A proline sat in a loop between two strands of the target, a DUF1579 family protein from Alphaproteobacteria, sharing its surface with tryptophans and arginines. The binder was a 63-residue minibinder that faced this site with its own strands and loops.

Target sequence: MFRSAAALAALALTAGAAHAQAPAASPCQGPEDRQMDFWVGDWDLEFDNPNGTVGRATNRITRDEFGDCVIAEHFEQTDIGYVGASWSVYDPQTGQWRQTWVDNAGTPFFLVGGPVEGQPHIFELRTTEPRGAQTPAMRRMIWEQVTEDSLVWRWQTEQADGSWADAWVRRYRRRG

Starting binder: GEKATDVGQIVIPDPDNNRILVIWLVEITPDDGSDPFYRISIWYFDFDDQAYTKVDEIDLPKN

Predicted complex (target, then binder):
Amino acid sequence: MFRSAAALAALALTAGAAHAQAPAASPCQGPEDRQMDFWVGDWDLEFDNPNGTVGRATNRITRDEFGDCVIAEHFEQTDIGYVGASWSVYDPQTGQWRQTWVDNAGTPFFLVGGPVEGQPHIFELRTTEPRGAQTPAMRRMIWEQVTEDSLVWRWQTEQADGSWADAWVRRYRRRG
Amino acid sequence: GEKATDVGQIVIPDPDNNRILVIWLVEITPDDGSDPFYRISIWYFDFDDQAYTKVDEIDLPKN
Repeated sequence: MFRSAAALAALALTAGAAHAQAPAASPCQGPEDRQMDFWVGDWDLEFDNPNGTVGRATNRITRDEFGDCVIAEHFEQTDIGYVGASWSVYDPQTGQWRQTWVDNAGTPFFLVGGPVEGQPHIFELRTTEPRGAQTPAMRRMIWEQVTEDSLVWRWQTEQADGSWADAWVRRYRRRG
Repeated sequence: GEKATDVGQIVIPDPDNNRILVIWLVEITPDDGSDPFYRISIWYFDFDDQAYTKVDEIDLPKN
């Protein structure tokens, strides 16, 4: 009987050690970490092809792949065989969001940004370096006109005068 | 204006330039009641630009 109590005590100490080590406060639980929550979900995308037809794509945005810290994106536009992915995280050391994008064309983007000062319903991520084999330029993503079930996403190119021009616009509609 | 209806598409990779060539065939139905016609257009889609740039375009009558 006393040997059985020792075995139970050892098991309890192992379990107690696991439970006694209280976890630190979960990372990524600040208000800034919620700034891209509007983007989480399953989306149907529409855009105007230059041939006058309406193009379509899908985007699946989730938080659960790496706990609560990372917003993960899976983008597909099947008409041109285009697939991409990104991971976005808020970095409290810099006060900025960071995104890494890769796709099946081999395009890497690294972007930084956050809510636009003075326009808090506009979210912006800018590339960290000029991109483009034909036209090297700084680029940015803009999320705007955000509602519970819709938003407008813009890819823009920095102009010589410091303004930004639309290169592509995708309209999001939350699926079902 | 006009209405465009997709008829066909060819995608040709150009990986050394991080882009694809897209060739569209659409049927154009003018809003003014003029006869429909075909439009063939050729575009690059550049993956850094995330945008189309026109290469060429031609309109052909339907026969």

All structures and binding outcomes here were predicted by computation, not measured.

## Variant 1: Gln9 to Gly, Asp46 to Glu

The binder's Gln9 hydrogen-bonded to the backbone of target Asp79, while Asp46 grazed target Gln134. With Gly and Glu in their places, the predicted grip loosened. Glu46 settled against Gln134, but Gly9 made no lasting contact. The lost bond, or glycine's flexibility within a strand, may have been responsible, though neither substitution was tested alone.

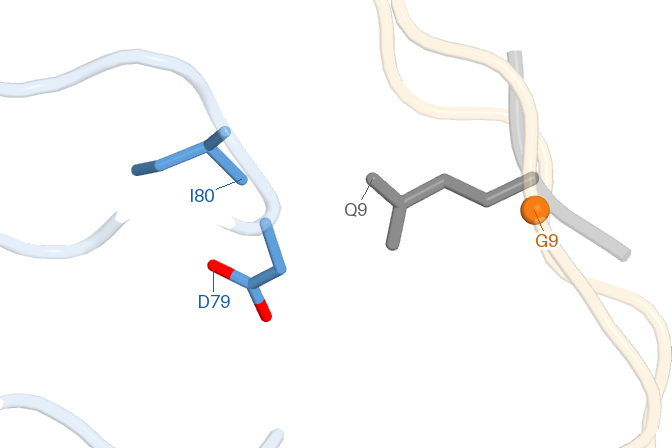
Gln9 to Gly near target Asp79 and Ile80, with the old side chain gray, the new one orange and target residues blue. These views use one predicted model apiece and draw its polar contacts as dashes; the description keeps to bonds found in a majority of the models.

## Variant 2: Gln9 to Glu, Phe47 to Ala

This variant changed binder Gln9 again, along with Phe47, a loop residue resting on target Tyr82 and Ala105. Introducing the pair left predicted affinity about unchanged, and the starting design stayed. Glu9 only brushed Asp79, and Ala47 kept just Ala105. Binder Ile20 shifted from target Ile80 onto Tyr82 and Ala105, perhaps covering for the missing ring.

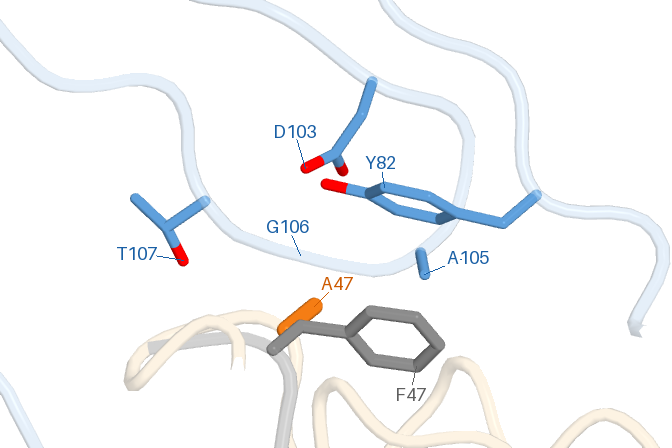
Phe47 to Ala beside target Tyr82 and Ala105.

## Variant 3: Tyr52 to His

Tyr52, on the binder's fourth strand, lay against target Pro50 and Trp168. Substituting His yielded a much looser binder in the prediction. The smaller, more polar ring kept Pro50 but lost Trp168, suggesting that this spot suited a larger aromatic side chain.

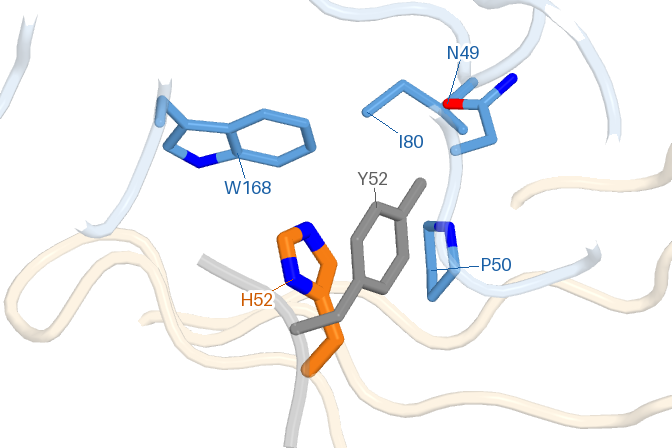
Tyr52 to His with target Pro50 and Trp168.

## Variant 4: Asp49 to Ile

Binder Asp49 formed a salt bridge with target Arg139, and its backbone hydrogen-bonded to target Trp155. Predicted binding was impaired in the Ile variant. Ile49 kept the backbone bond and still touched Arg139, but could not pair with its charge, the likely cost.

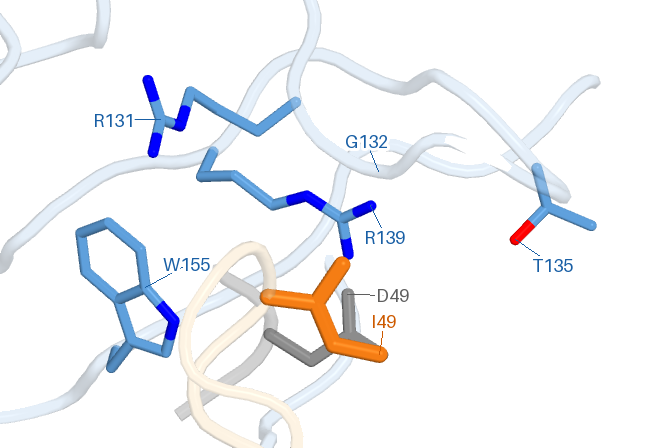
Asp49 to Ile near target Arg139 and Trp155.

## Variant 5: Ala4 to Glu

Ala4, on the binder's first strand, sat against target Gly52. The computed effect of Glu was strongly unfavorable for binding. Glu4 still touched Gly52, so the contacts did not explain the drop.

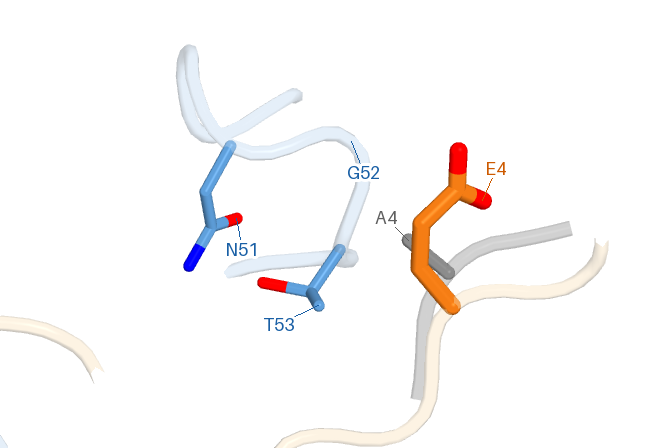
Ala4 to Glu beside target Asn51, Gly52 and Thr53.

## Variant 6: Asn18 to Trp, Trp43 to Phe

Binder Asn18 hydrogen-bonded to target Thr107, and Trp43 leaned on target Pro50. The modelled grip of this variant loosened. Phe43 retained Pro50, while Trp18 rested on Thr107 without the hydrogen bond. Trading a polar bond for bulk may have hurt, but the two substitutions could not be separated.

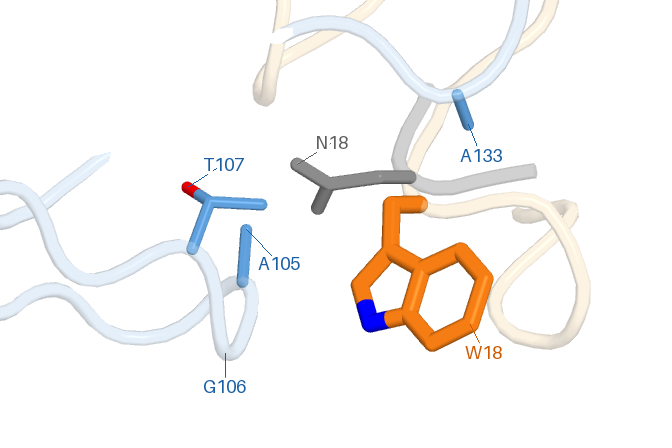
Asn18 to Trp near target Ala105 and Thr107.

## Variant 7: Phe47 to Trp

Binder Phe47 covered target Tyr82 and Ala105. Introducing Trp increased predicted affinity, making this the running best. The larger ring kept both partners and reached target Ile80, plausibly burying more nonpolar surface. Its loop neighbors adjusted too: binder Asp48 lost its salt bridge to target Arg131, while Asp49 gained a hydrogen bond to the backbone of target Ala133.

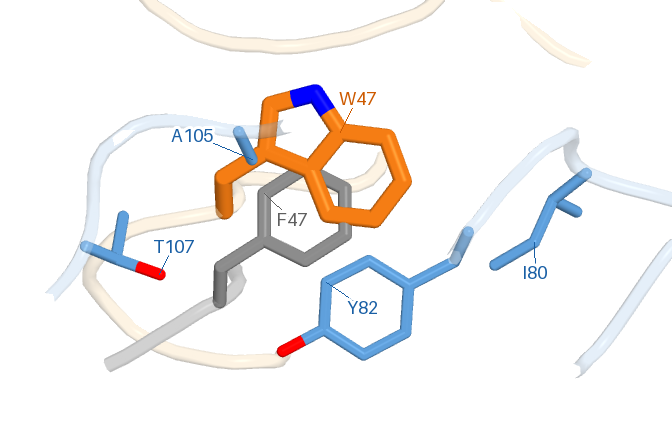
Phe47 to Trp with target Ile80, Tyr82 and Ala105.

## Variant 8: Trp43 to His

Trp43, on the binder's third strand, rested on target Pro50. His yielded a binder predicted to be roughly equivalent to the running best, and was not kept. His43 still met Pro50, and binder Ser41 picked up target Asn51. A smaller ring apparently sufficed here.

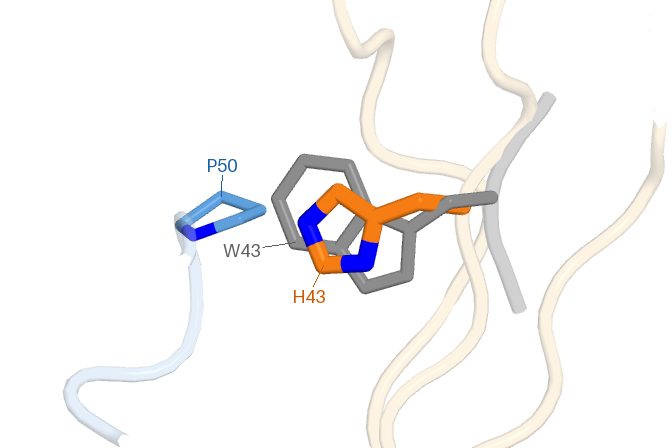
Trp43 to His against target Pro50.

## Variant 9: Asp6 to Glu, Trp43 to Tyr

Binder Asp6 scarcely reached target Thr53, while Trp43 lay on Pro50. Predicted binding improved, and both substitutions joined Trp47 in the running best. The longer Glu6 settled onto Thr53, and Tyr43 kept a ring on the proline. Binder Asn18 also gained a hydrogen bond to the backbone of target Ala105. The extra reach may have helped, though the credit belonged to the pair.

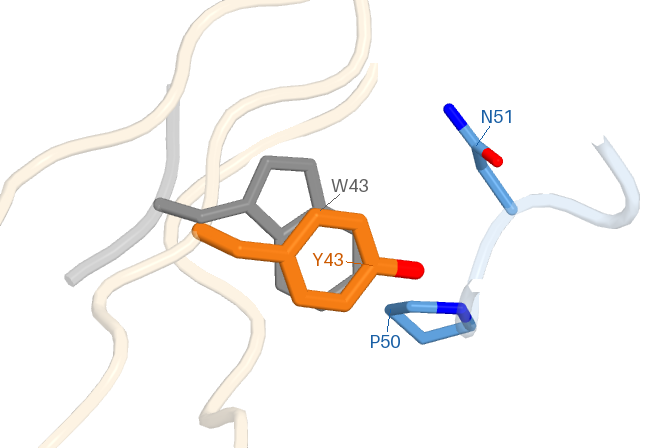
Trp43 to Tyr beside target Pro50 and Asn51.

## Variant 10: Glu6 to Ile, Tyr43 to Arg, Asp48 to Glu, Gln50 to Met

Binder Glu6 touched target Thr53, Tyr43 touched Pro50, and Asp48 touched Gly132 and Ala133. The backbone of binder Gln50 hydrogen-bonded to target Trp168. The combined effect was strongly unfavorable for predicted binding. The variant could not be placed reliably on the target, leaving no contacts to interpret.

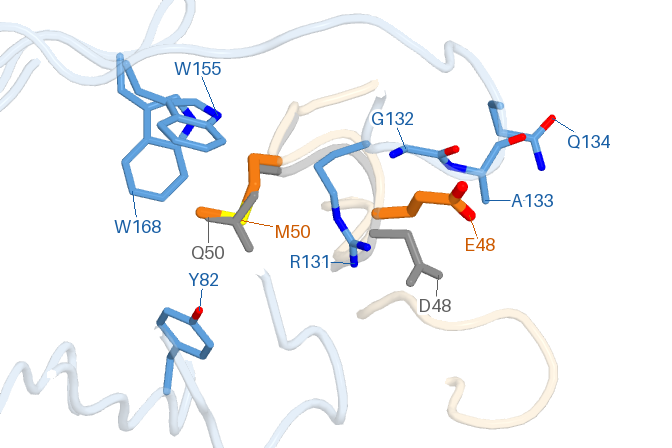
Gln50 to Met and Asp48 to Glu, laid onto the earlier design's pose, near target Arg131, Trp155 and Trp168.

## Variant 11: Gln50 to Trp

Binder Gln50 held target Trp168 through a backbone hydrogen bond. With Trp, the predicted grip neither tightened nor loosened appreciably, so Gln stayed. Trp50 kept that bond and nestled against target Tyr82, Trp101 and Trp155, while binder Asp48 left Gly132. The contacts did not explain why the added aromatic packing brought no gain.

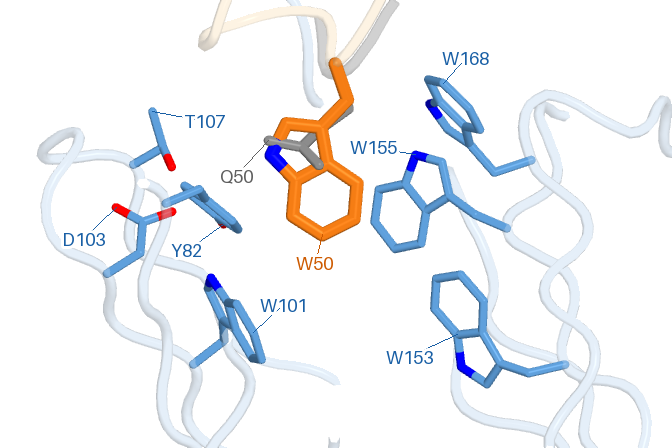
Gln50 to Trp among target Tyr82, Trp101, Trp155 and Trp168.

## Variant 12: Val26 to Phe, Tyr43 to Phe

Binder Val26 touched target Thr53, and Tyr43 touched Pro50. Introducing Phe at both sharply decreased predicted affinity. Phe43 kept Pro50 and Phe26 added target Asn51, but binder Ala4 and Glu6 lost Gly52 and Thr53. Bulk at position 26 may have displaced the first strand, although the missing hydroxyl at 43 could also have mattered.

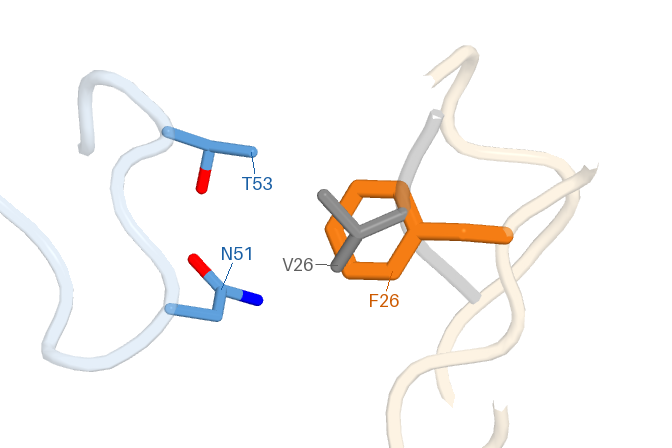
Val26 to Phe beside target Asn51 and Thr53.

## Variant 13: Val11 to Gln, Trp47 to Ile

Binder Val11 and Trp47 both touched target Ile80, with Trp47 also covering Tyr82 and Ala105. These substitutions yielded a far looser predicted binder. Gln11 kept Ile80 and bonded to the backbone of target Asp79, but Ile47 fell short of Ile80, and binder Glu6 left Thr53. Since Ala47 had been tolerated in another setting, a smaller residue at 47 was probably not the whole explanation.

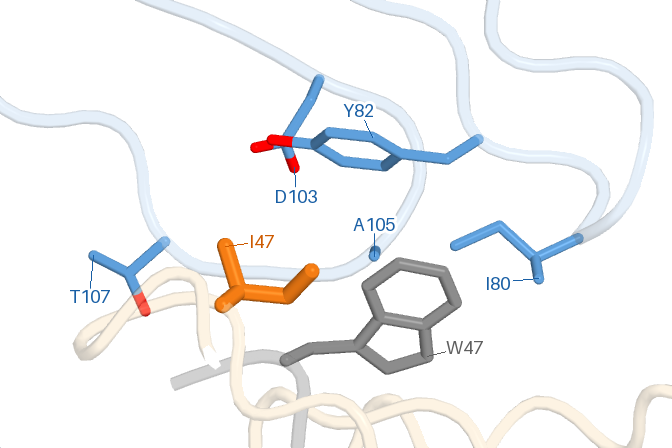
Trp47 to Ile with target Ile80, Tyr82 and Ala105.

## Variant 14: Val11 to Thr, Ser41 to Thr, Trp47 to Tyr, Gln50 to Trp

Binder Val11 touched target Ile80, Ser41 touched Asn51, Trp47 spanned Ile80, Tyr82 and Ala105, and the Gln50 backbone bonded to Trp168. Binding was predicted to improve, and all four substitutions entered the running best.

Thr11 merely skimmed target Asp79, but Thr41 added a hydrogen bond to Asn51. Tyr47 kept Tyr82 and Ala105 and bonded to the Ile80 backbone. Trp50 retained its backbone bond, hydrogen-bonded to Tyr82, and lay among target Tyr82, Trp101, Phe109, Arg131 and Trp155. Because Trp50 alone had been neutral, the gain seemed to need at least one companion change. Perhaps the slimmer Tyr47 let it sit deeper.

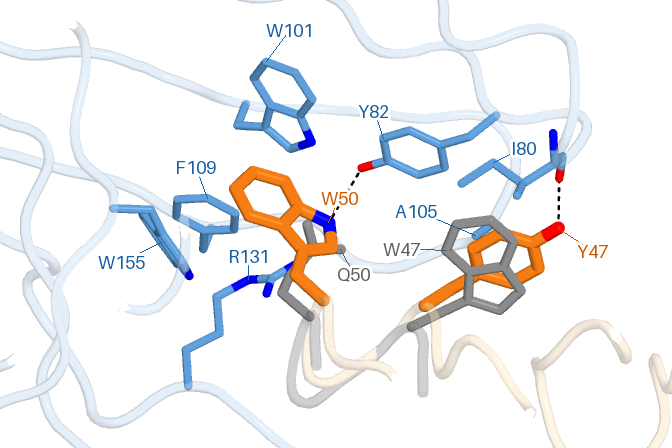
Gln50 to Trp and Trp47 to Tyr among target Ile80, Tyr82, Trp101, Phe109 and Trp155.

## Variant 15: Glu6 to Leu, Ile20 to Asp, Trp50 to Glu, Tyr52 to Phe

Binder Glu6 touched target Thr53, Ile20 touched Ile80, Trp50 filled the aromatic cluster, and Tyr52 bridged Pro50 and Trp168. The modelled effect on binding was strongly unfavorable. Leu6 and Phe52 kept their partners, but Asp20 had no stable contact. Glu50 formed salt bridges with target Arg131 and Arg139 while retaining only Trp155 among the aromatics. The new charge pairs probably could not repay the lost nonpolar packing.

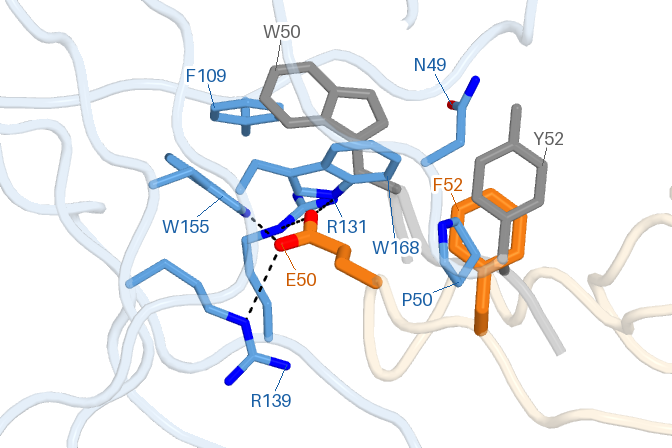
Trp50 to Glu and Tyr52 to Phe near target Pro50, Arg131, Arg139, Trp155 and Trp168.

## Variant 16: Ala4 to Val, Gln9 to Asn, Ile20 to Met, Asp48 to Asn

Binder Ala4 touched target Gly52, Gln9 bonded to Asp79, and Ile20 touched Ile80. Binder Asp48 met target Ala133 and bonded through its backbone to Arg131. The predicted grip loosened greatly. Val4 added Thr53 and Met20 kept Ile80, but the shorter Asn9 lost its bond and Asn48 left Ala133. Binder Asn18 and Tyr47 also lost hydrogen bonds, suggesting a widespread disturbance with no single identifiable cause.

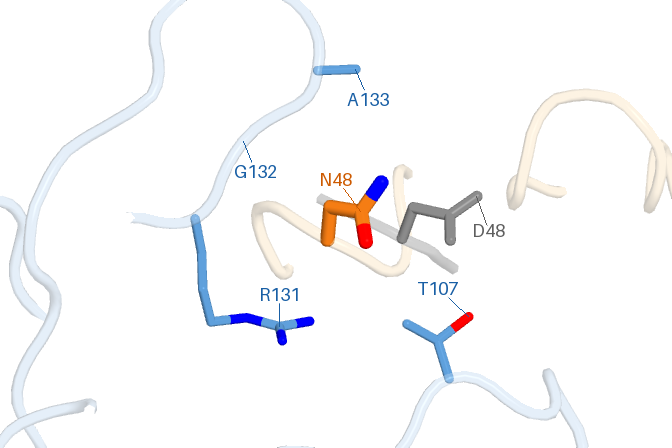
Asp48 to Asn beside target Arg131, Gly132 and Ala133.

## Variant 17: Asp48 to Trp, Tyr52 to Gln

Binder Asp48 adjoined target Arg131 and Ala133, and Tyr52 lay on Pro50 and Trp168. Introducing Trp and Gln greatly decreased predicted affinity. Trp48 leaned on target Thr107 and Arg131, while Gln52 kept both partners without offering a ring. Binder Tyr47 and Asp49 lost hydrogen bonds to the target backbone. A distorted loop, the missing ring, or both may have been responsible.

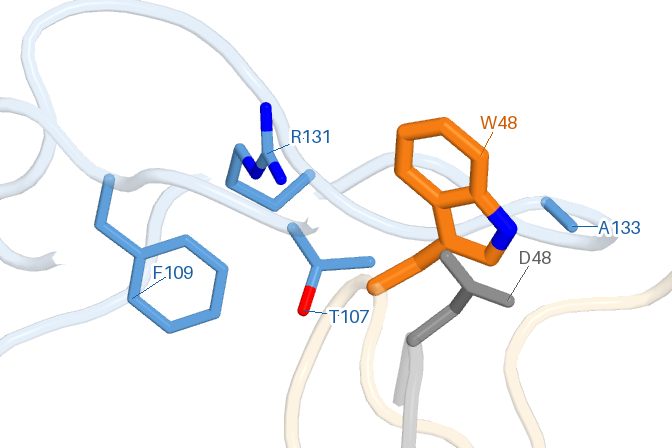
Asp48 to Trp near target Thr107, Arg131 and Ala133.

## The overall best

Variant 14 was the best design, with a confidently modelled interface and far better predicted binding than the start. It carried Asp6 to Glu, Val11 to Thr, Ser41 to Thr, Trp43 to Tyr, Phe47 to Tyr and Gln50 to Trp.

Final binder: GEKATEVGQITIPDPDNNRILVIWLVEITPDDGSDPFYRITIYYFDYDDWAYTKVDEIDLPKN

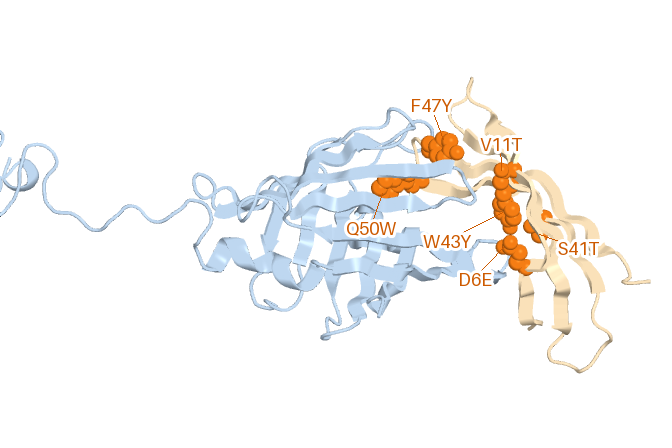
The final complex, with the target pale blue, the binder pale orange and side chains that differ from the start as orange spheres.

## What this target wanted

The predictions favored aromatic binder side chains at the core: Tyr52 across target Pro50 and Trp168, a ring at 43 on Pro50, and Trp or Tyr at 47 reaching Ile80, Tyr82 and Ala105. Binder Trp50 suited the target's aromatic cluster, though it featured in a gain only alongside other substitutions.

Around that core, the favored binder had a small Ala4 against target Gly52, Glu6 and Val26 on Thr53, and a nonpolar Ile20 on Ile80. Polar binder residues supplied hydrogen bonds: Gln9 to target Asp79, Asn18 to Ala105, Thr41 to Asn51, and Asp48 and Asp49 to the loop from Arg131 to Thr135.

The predictions most directly disfavored Glu at binder position 4, Ile at 49 and His at 52. Bulky rings at 18, 26 or 48 and acids at 20 or 50 also looked worth avoiding, although that evidence came only from combined substitutions.